Sequence changes in a minibinder against a YdhG-like domain-containing protein

The target was a YdhG-like domain-containing protein from Actinomycetes.

Target sequence: MGDGTAVHEWLGGLDAQGRGRAEELSALVLSADPRLEQAIKWGRLTFTTADDWHHWLCGIAVTKKGVKLVFHKGALLEDPQRVLIGSGRYVREVSAEAALRQAEDTVALVRSAIAHQTDMLE

Starting binder: GFREFTIRELRSAYRSFGAFLEYLTETMPKEGPADPANVNSYRKAKADQDEVLTILRAKERAAA

Predicted starting complex, target first:
């Protein structure tokens, strides 16, 4: 499948630590709902449902500063445990380490993103 | 694709890409080179935002 090949190649380009963290974080995200799909979009491992890549949910970024889960509409999500960080208008993020430590809360955020997938920014 | 979006959906997509681009800019260092992964993400998201804007403006003209 084309998505699986691109994801495999993207992961293969990471150093061992970055790849391992990205794989762990991806597994956590995917555990939230069996309808989740992943692909490489905008140079990131990106997640959606229903083949709807115009209303994507979140993505995994790997940089020199580490591995992060990024919710581009994160300000719209309920985050009662304050897992997400960021002060911008919409985008919120969480490090892979923090997301894995707070796995249940992270899964809840992914499910909230699914529930709000087609909500429009006004 | 984006050509199937309504004007309201295109405005929302434009704002979403704009927020993402602003975030990427804020994560870039003031001195020294930006992380190549963030530069790559910026370029691709900017291209999508430009496409959205082009289609949005065309639809706004047609509705005027």
């Amino acid at each position: 499948m084309g998505d699986g090949t691109a994801v495999h190649e993207w992961l293969g380009g990471l150093d061992a630590q970055g790849r391992g963290r990205a794989e762990e974080l991806s597994a956590l995200v995917l555990s939230a709902d069996p309808r989740l799909e992943q692909a490489i979009k905008w140079g990131r491992l990106t997640f959606t449902t229903a083949d709807d890549w115009h209303h994507w949910l979140c993505g995994i970024a790997v940089t020199k500063k580490g591995v992060k889960l990024v919710f581009h509409k994160g300000a719209l999500l309920e985050d009662p445990q304050r897992v997400l960080i960021g002060s911008g208008r919409y985008v919120r993020e969480v490090s892979a380490e923090a997301a894995l430590r707070q796995a249940e809360d992270t899964v809840a955020l992914v499910r909230s993103a699914i529930a709000h997938q087609t909500d429009m920014l006004e | 694709g984006f050509r199937e979006f309504t004007i309201r959906e295109l405005r929302s997509a434009y704002r979403s890409f704009g927020a993402f681009l602003e975030y990427l800019t804020e994560t870039m260092p003031k001195e020294g080179p930006a992380d190549p992964a963030n530069v790559n993400s910026y370029r691709k998201a900017k291209a999508d935002q430009d496409e959205v804007l082009t289609i949005l403006r065309a639809k706004e003209r047609a509705a005027a």

Every structure and every effect on binding described here was predicted by computer, not measured.

1. With K44W, computed binding went down. Lys44, in the binder's second helix, had rested against target Trp42, whereas the mutant could not be placed reliably. A second indole may have been too bulky there.

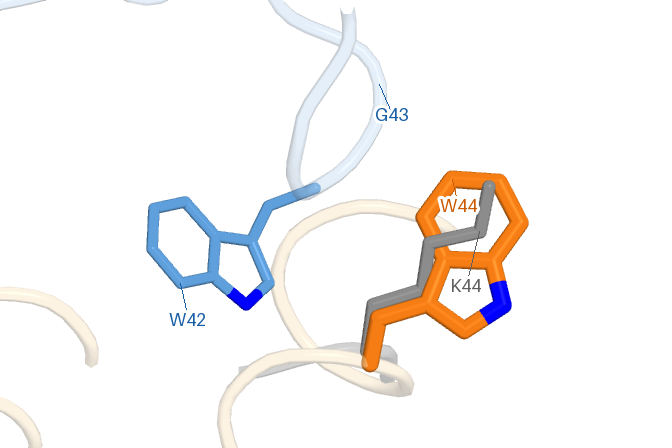
K44W beside target Trp42 and Gly43, with the old side chain gray, the new one orange and target residues blue. In every panel, a dashed line is a polar contact in that particular model; the text goes by what most predictions agree on, which may be fewer bonds.

2. A34P with S41T was computed to be strongly unfavorable. Binder Ala34 had no lasting contact, while Ser41 had hydrogen-bonded to the target's Arg44 and Trp42 backbone. Proline might have distorted its loop, but no trustworthy complex emerged to show this.

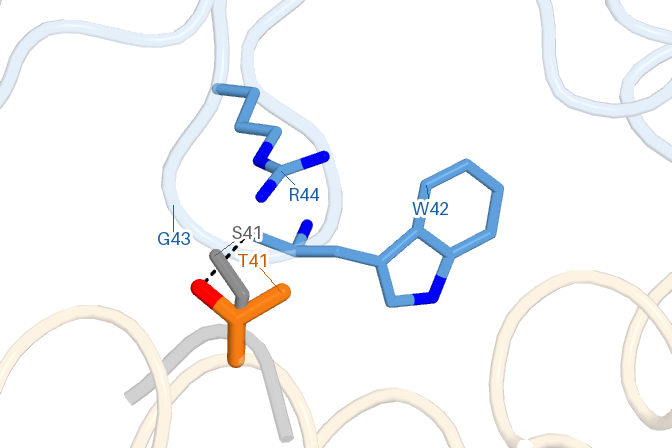
S41T near target Trp42, Gly43 and Arg44.

3. The D35Y and N38L mutant was less likely to bind, by the model, and its placement was uncertain. Binder Asp35 had touched target Thr63 and hydrogen-bonded to the Lys64 backbone, and binder Asn38 had bonded to target Arg44. Greasier side chains probably served those polar partners poorly.

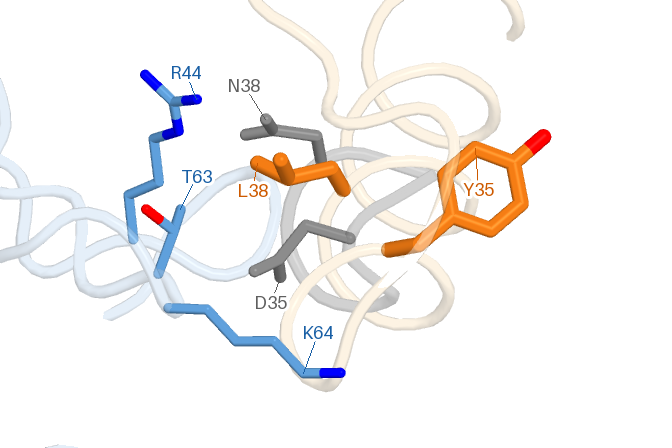
D35Y and N38L overlaid on the parent's pose, with target Arg44, Thr63 and Lys64.

4. F2Y plus K44L raised computed binding, and this mutant became the parent sequence. Binder Leu44 still lay against target Trp42, plausibly giving the ring a compact, uncharged partner, while Tyr2 lacked the old phenylalanine's contact with target His54. Elsewhere, binder Phe20 reached target Trp42 and Trp56, and binder Glu22 paired with target Arg89, though some links to the target's tail were lost. Neither change could be credited alone.

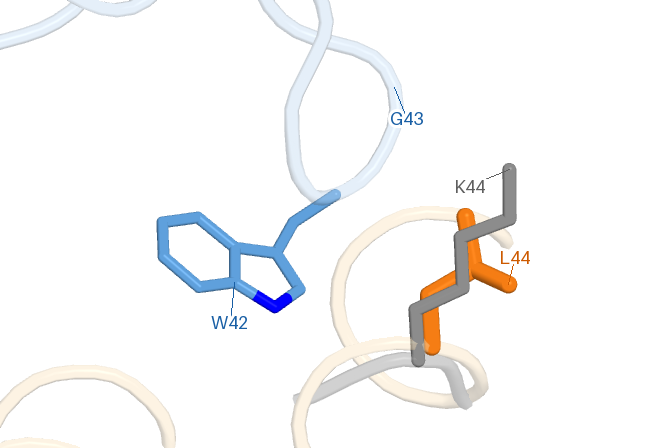
K44L beside target Trp42 and Gly43.

5. F17G and E26G sent computed binding sharply down, leaving no dependable pose. Binder Phe17 had covered target Trp42 and Trp56, whereas Glu26 only grazed target Gly88. The glycines removed an aromatic contact and, being flexible, probably loosened the first helix too.

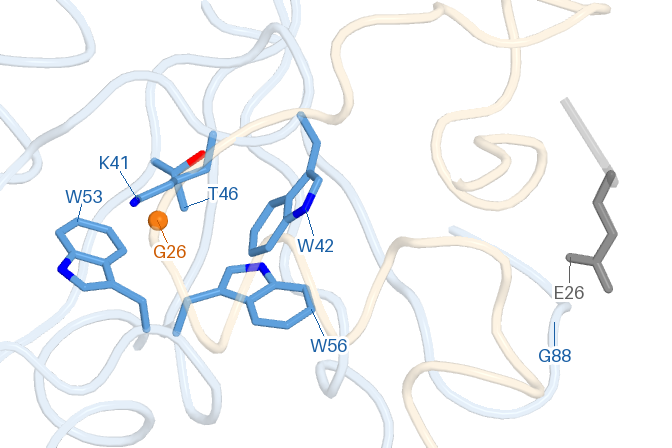
E26G overlaid on the parent's pose, with target residues including Trp42, Trp56 and Gly88.

6. S16L with E22R was computed to be favorable, and both were kept. Binder Ser16 had touched only target Trp56, but leucine also reached His72, Lys73 and Leu121. Binder Arg22 gave up the salt bridge to target Arg89, and two hydrogen bonds to target Arg44 disappeared. Fuller nonpolar packing seemingly outweighed those losses.

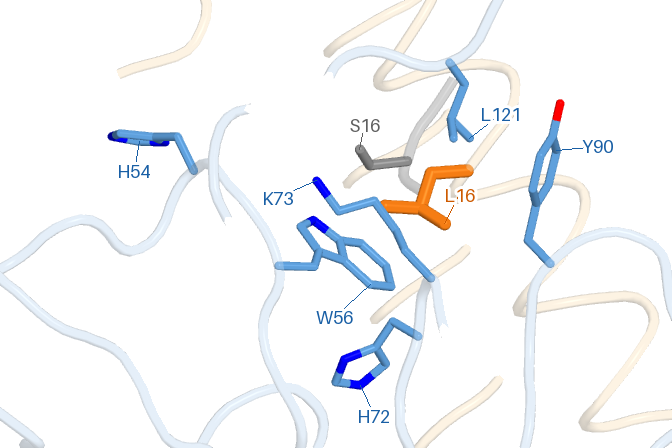
S16L among target Trp56, His72, Lys73 and Leu121.

7. Under L16S and T27V, computed binding fell. Binder Ser16 merely brushed target Trp56 and Leu121, and Val27, like the threonine before it, made only glancing contact near target Glu93. Emptying the space leucine had filled was the likelier cause.

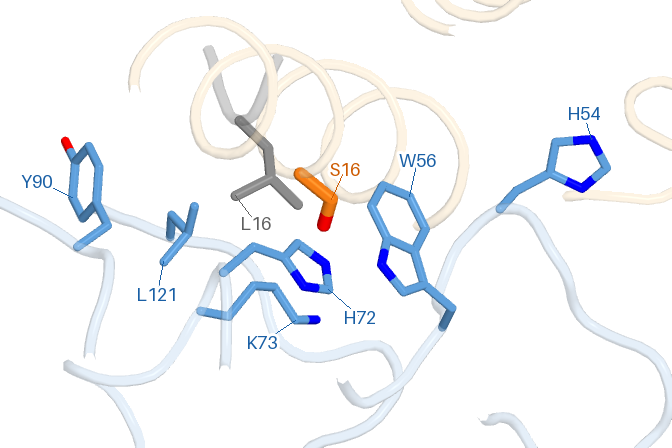
L16S among target Trp56, His72, Lys73 and Leu121.

8. L16R with F20S made the design far less likely to bind, by the model. Binder Leu16 and Phe20 had both pressed on target Trp56 and His72, and the mutant found no convincing position. Charged and small polar replacements presumably could not reproduce that hydrophobic cover.

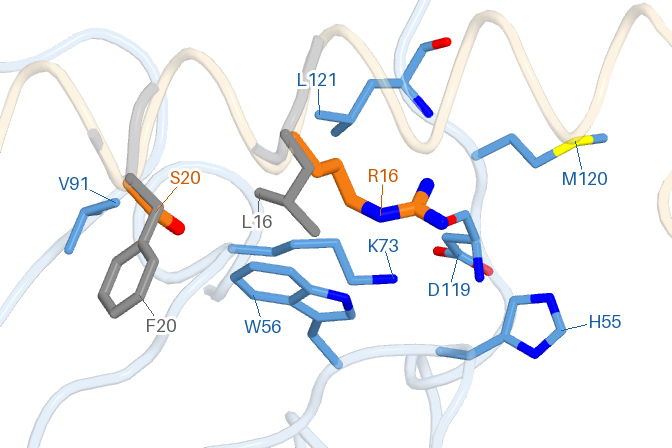
L16R and F20S overlaid on the parent's pose, with target Trp56, Lys73, Val91 and Leu121.

9. F20I and Y23E were computed to be highly unfavorable. Binder Ile20 kept target His72 but lost Arg44 and Trp56. Binder Tyr23 had lain across target Val70 and Val91 and hydrogen-bonded to Glu93. Glutamate formed salt bridges with target Arg44 and Lys68, but also brought its negative charge close to Glu93. The new ion pairs apparently could not repay the repulsion and lost packing.

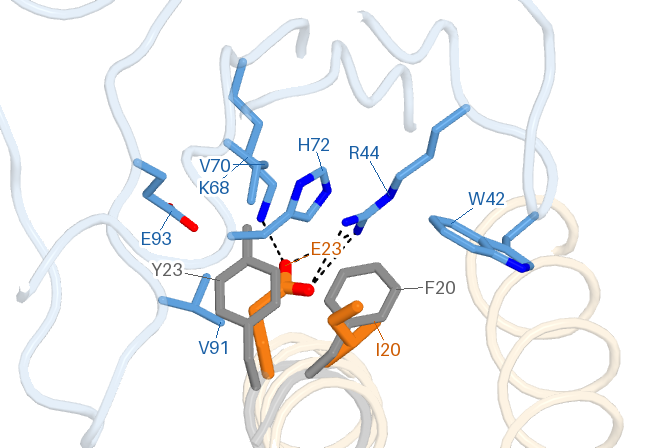
F20I and Y23E with target Arg44, Lys68, His72, Val91 and Glu93.

10. With P29E and S41T, computed binding went up, and both entered the parent sequence. Binder position 29 made no stable contact either way. Thr41 kept the hydrogen bond to the target's Trp42 backbone and added packing against Trp42 and Arg44, while binder Asn38 regained its bond to that arginine. Threonine's extra methyl may have helped, which would point to A34P or the different background as the problem in mutant 2.

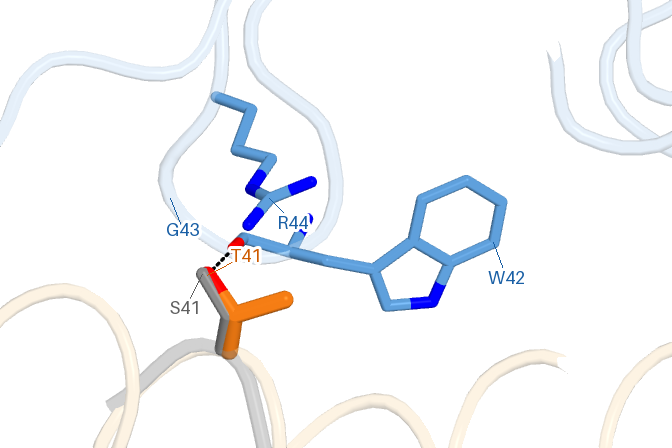
S41T with target Trp42, Gly43 and Arg44.

11. F17W made the design more likely to bind, by the model, and was carried forward. Binder Trp17 met the same target residues as phenylalanine, Trp42 and Trp56. Since it was the only change, the gain belonged to it, probably because the larger ring covered more of both.

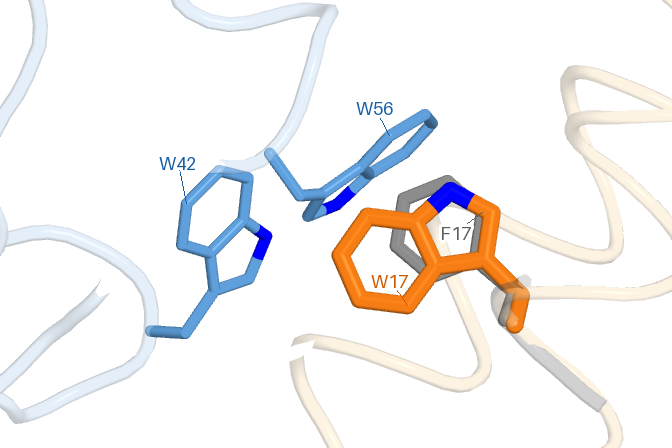
F17W beside target Trp42 and Trp56.

12. F5T with F20L lowered computed binding. Binder Thr5 lost the phenylalanine's contacts with target His54 and His55, while Leu20 kept target His72 and added Trp56. That made the loss in the binder's opening loop the more visible explanation, though either change could have contributed.

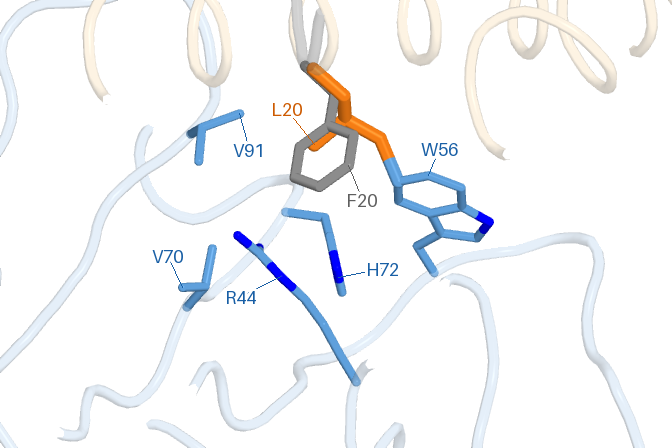
F20L near target Arg44, Trp56 and His72.

13. R8M and L44R left computed binding essentially level, so the parent sequence stayed. Binder Met8 lost the salt bridge to target Glu122 and scarcely reached Met120. The binder's new Arg44 still leaned on target Trp42, presumably through its aliphatic stem. New hydrogen bonds from binder Tyr23 and Thr41 to target Lys68 and Arg44 may have offset the losses.

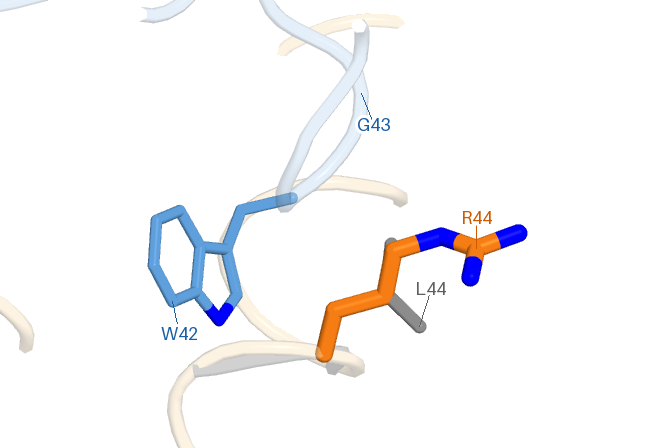
L44R beside target Trp42 and Gly43.

14. After L16S and W17L, computed binding dropped steeply. Binder Ser16 held only target Leu121, giving up Trp56, His72, Lys73 and Tyr90, and binder Leu17 held only target Trp42. Both smaller side chains withdrew from target Trp56, likely hollowing out the middle of the interface.

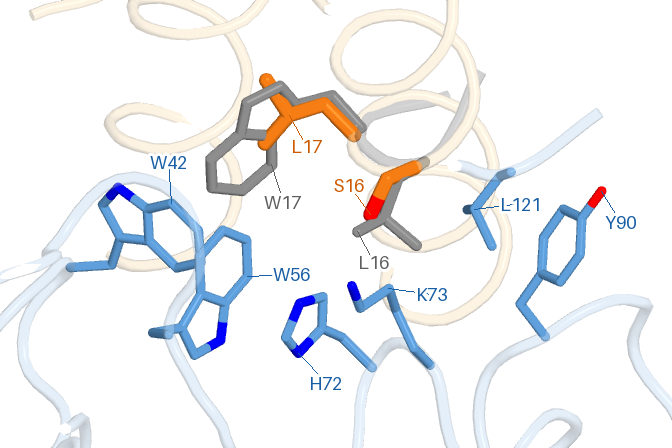
L16S and W17L with target Trp42, Trp56, His72 and Leu121.

15. Combining L16S with E31Q was computed to be very unfavorable, and no reliable complex was obtained. Besides removing the leucine, it neutralized binder Glu31, which had touched target Lys65 and formed a salt bridge with Lys68. The fall was larger than in mutant 7, suggesting that the charge mattered, although the parent sequences differed.

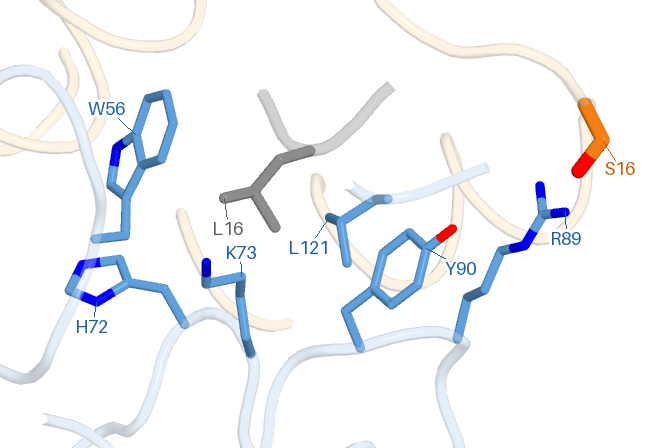
L16S overlaid on the parent's pose, with target Trp56, His72, Lys73, Tyr90 and Leu121.

16. The F5E and T41M mutant was less likely to bind, by the model. Binder Glu5 hydrogen-bonded to target His54 but let go of His55. Binder Met41 touched target Trp42 and Arg44 but, lacking a hydroxyl, lost the bond to the Trp42 backbone. Either trade could have been the costly one.

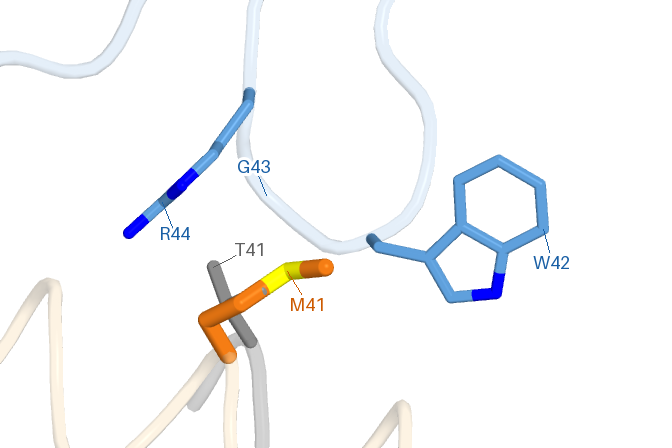
T41M near target Trp42, Gly43 and Arg44.

17. R8M with N38R brought computed binding down. Binder Met8 again lost the salt bridge to target Glu122. Binder Arg38 touched target Thr63, but replaced a hydrogen bond to Arg44 with positive charge beside both Arg44 and Lys68. As R8M had been tolerated in mutant 13, repulsion was the likelier culprit.

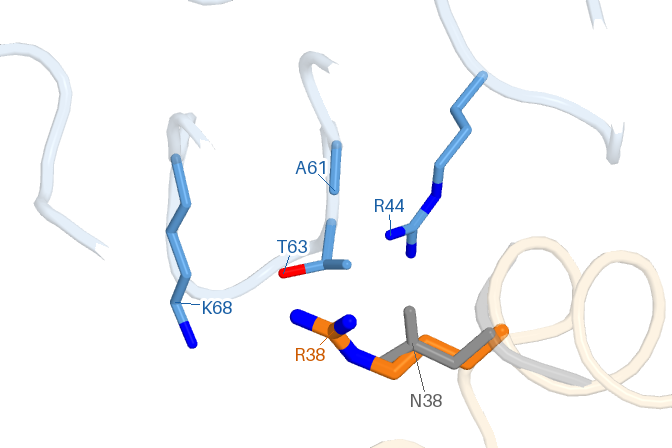
N38R near target Arg44, Thr63 and Lys68.

18. F5I and E9V were computed to be unfavorable. Binder Val9 retained the contact with target Met120, but Ile5 lost target His54 and His55. Binder Tyr2, by then resting on that same His54, came away as well. New contacts from the first helix evidently did not make up for this, again suggesting a preference for a ring at position 5.

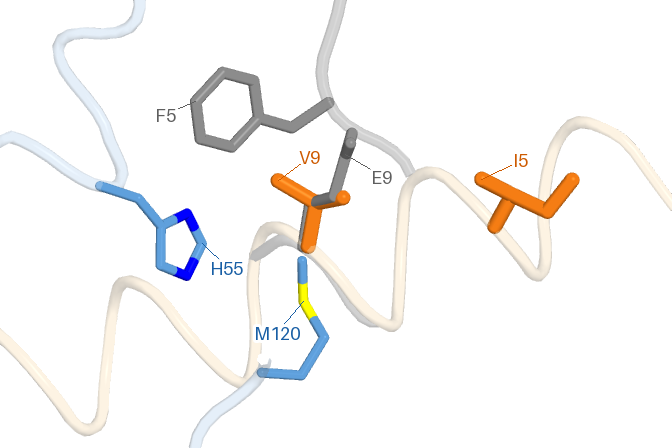
F5I and E9V with target His55 and Met120, the old binder overlaid on the new pose.

The best design overall was mutant 11, carrying F2Y, S16L, F17W, E22R, P29E, S41T and K44L. By the model, it was far more likely to bind than the starting design, and its interface was predicted with confidence.

Final binder: GYREFTIRELRSAYRLWGAFLRYLTETMEKEGPADPANVNTYRLAKADQDEVLTILRAKERAAA

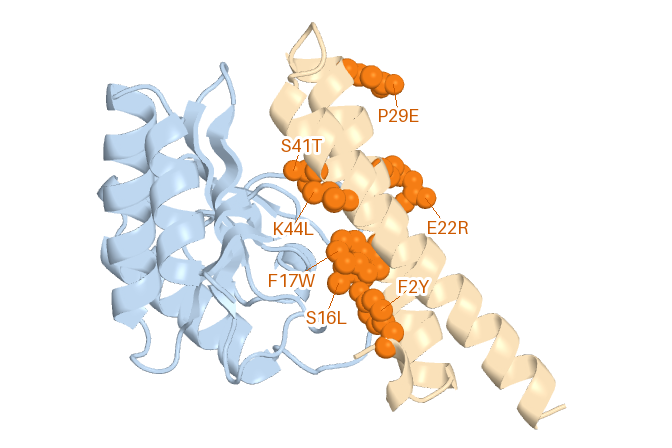
The final complex, with the target pale blue, the binder pale orange and side chains that differ from the start as orange spheres.

The predictions favored a large hydrophobic face on the binder's first helix: Leu16 among target Trp56, His72, Lys73, Tyr90 and Leu121, Trp17 against target Trp42 and Trp56, Phe20 on target His72, and Tyr23 over target Val70 and Val91 with a hydrogen bond to Glu93. At the edges, they favored binder Phe5 against target His54 and His55, and leucine, or possibly arginine, at position 44 against target Trp42.

They also favored well-matched polar groups: binder Thr41 and Asp35 bonding to the target backbone, binder Asn38 to target Arg44, and binder Glu31 pairing with target Lys68. Most of these preferences were inferred from paired changes, with Trp17 the only gain isolated. The things to avoid, by the model, were shrinking binder positions 16 and 17, removing the rings at 5, 20 and 23, putting tryptophan at 44, and placing like charges beside target Arg44, Lys68 or Glu93.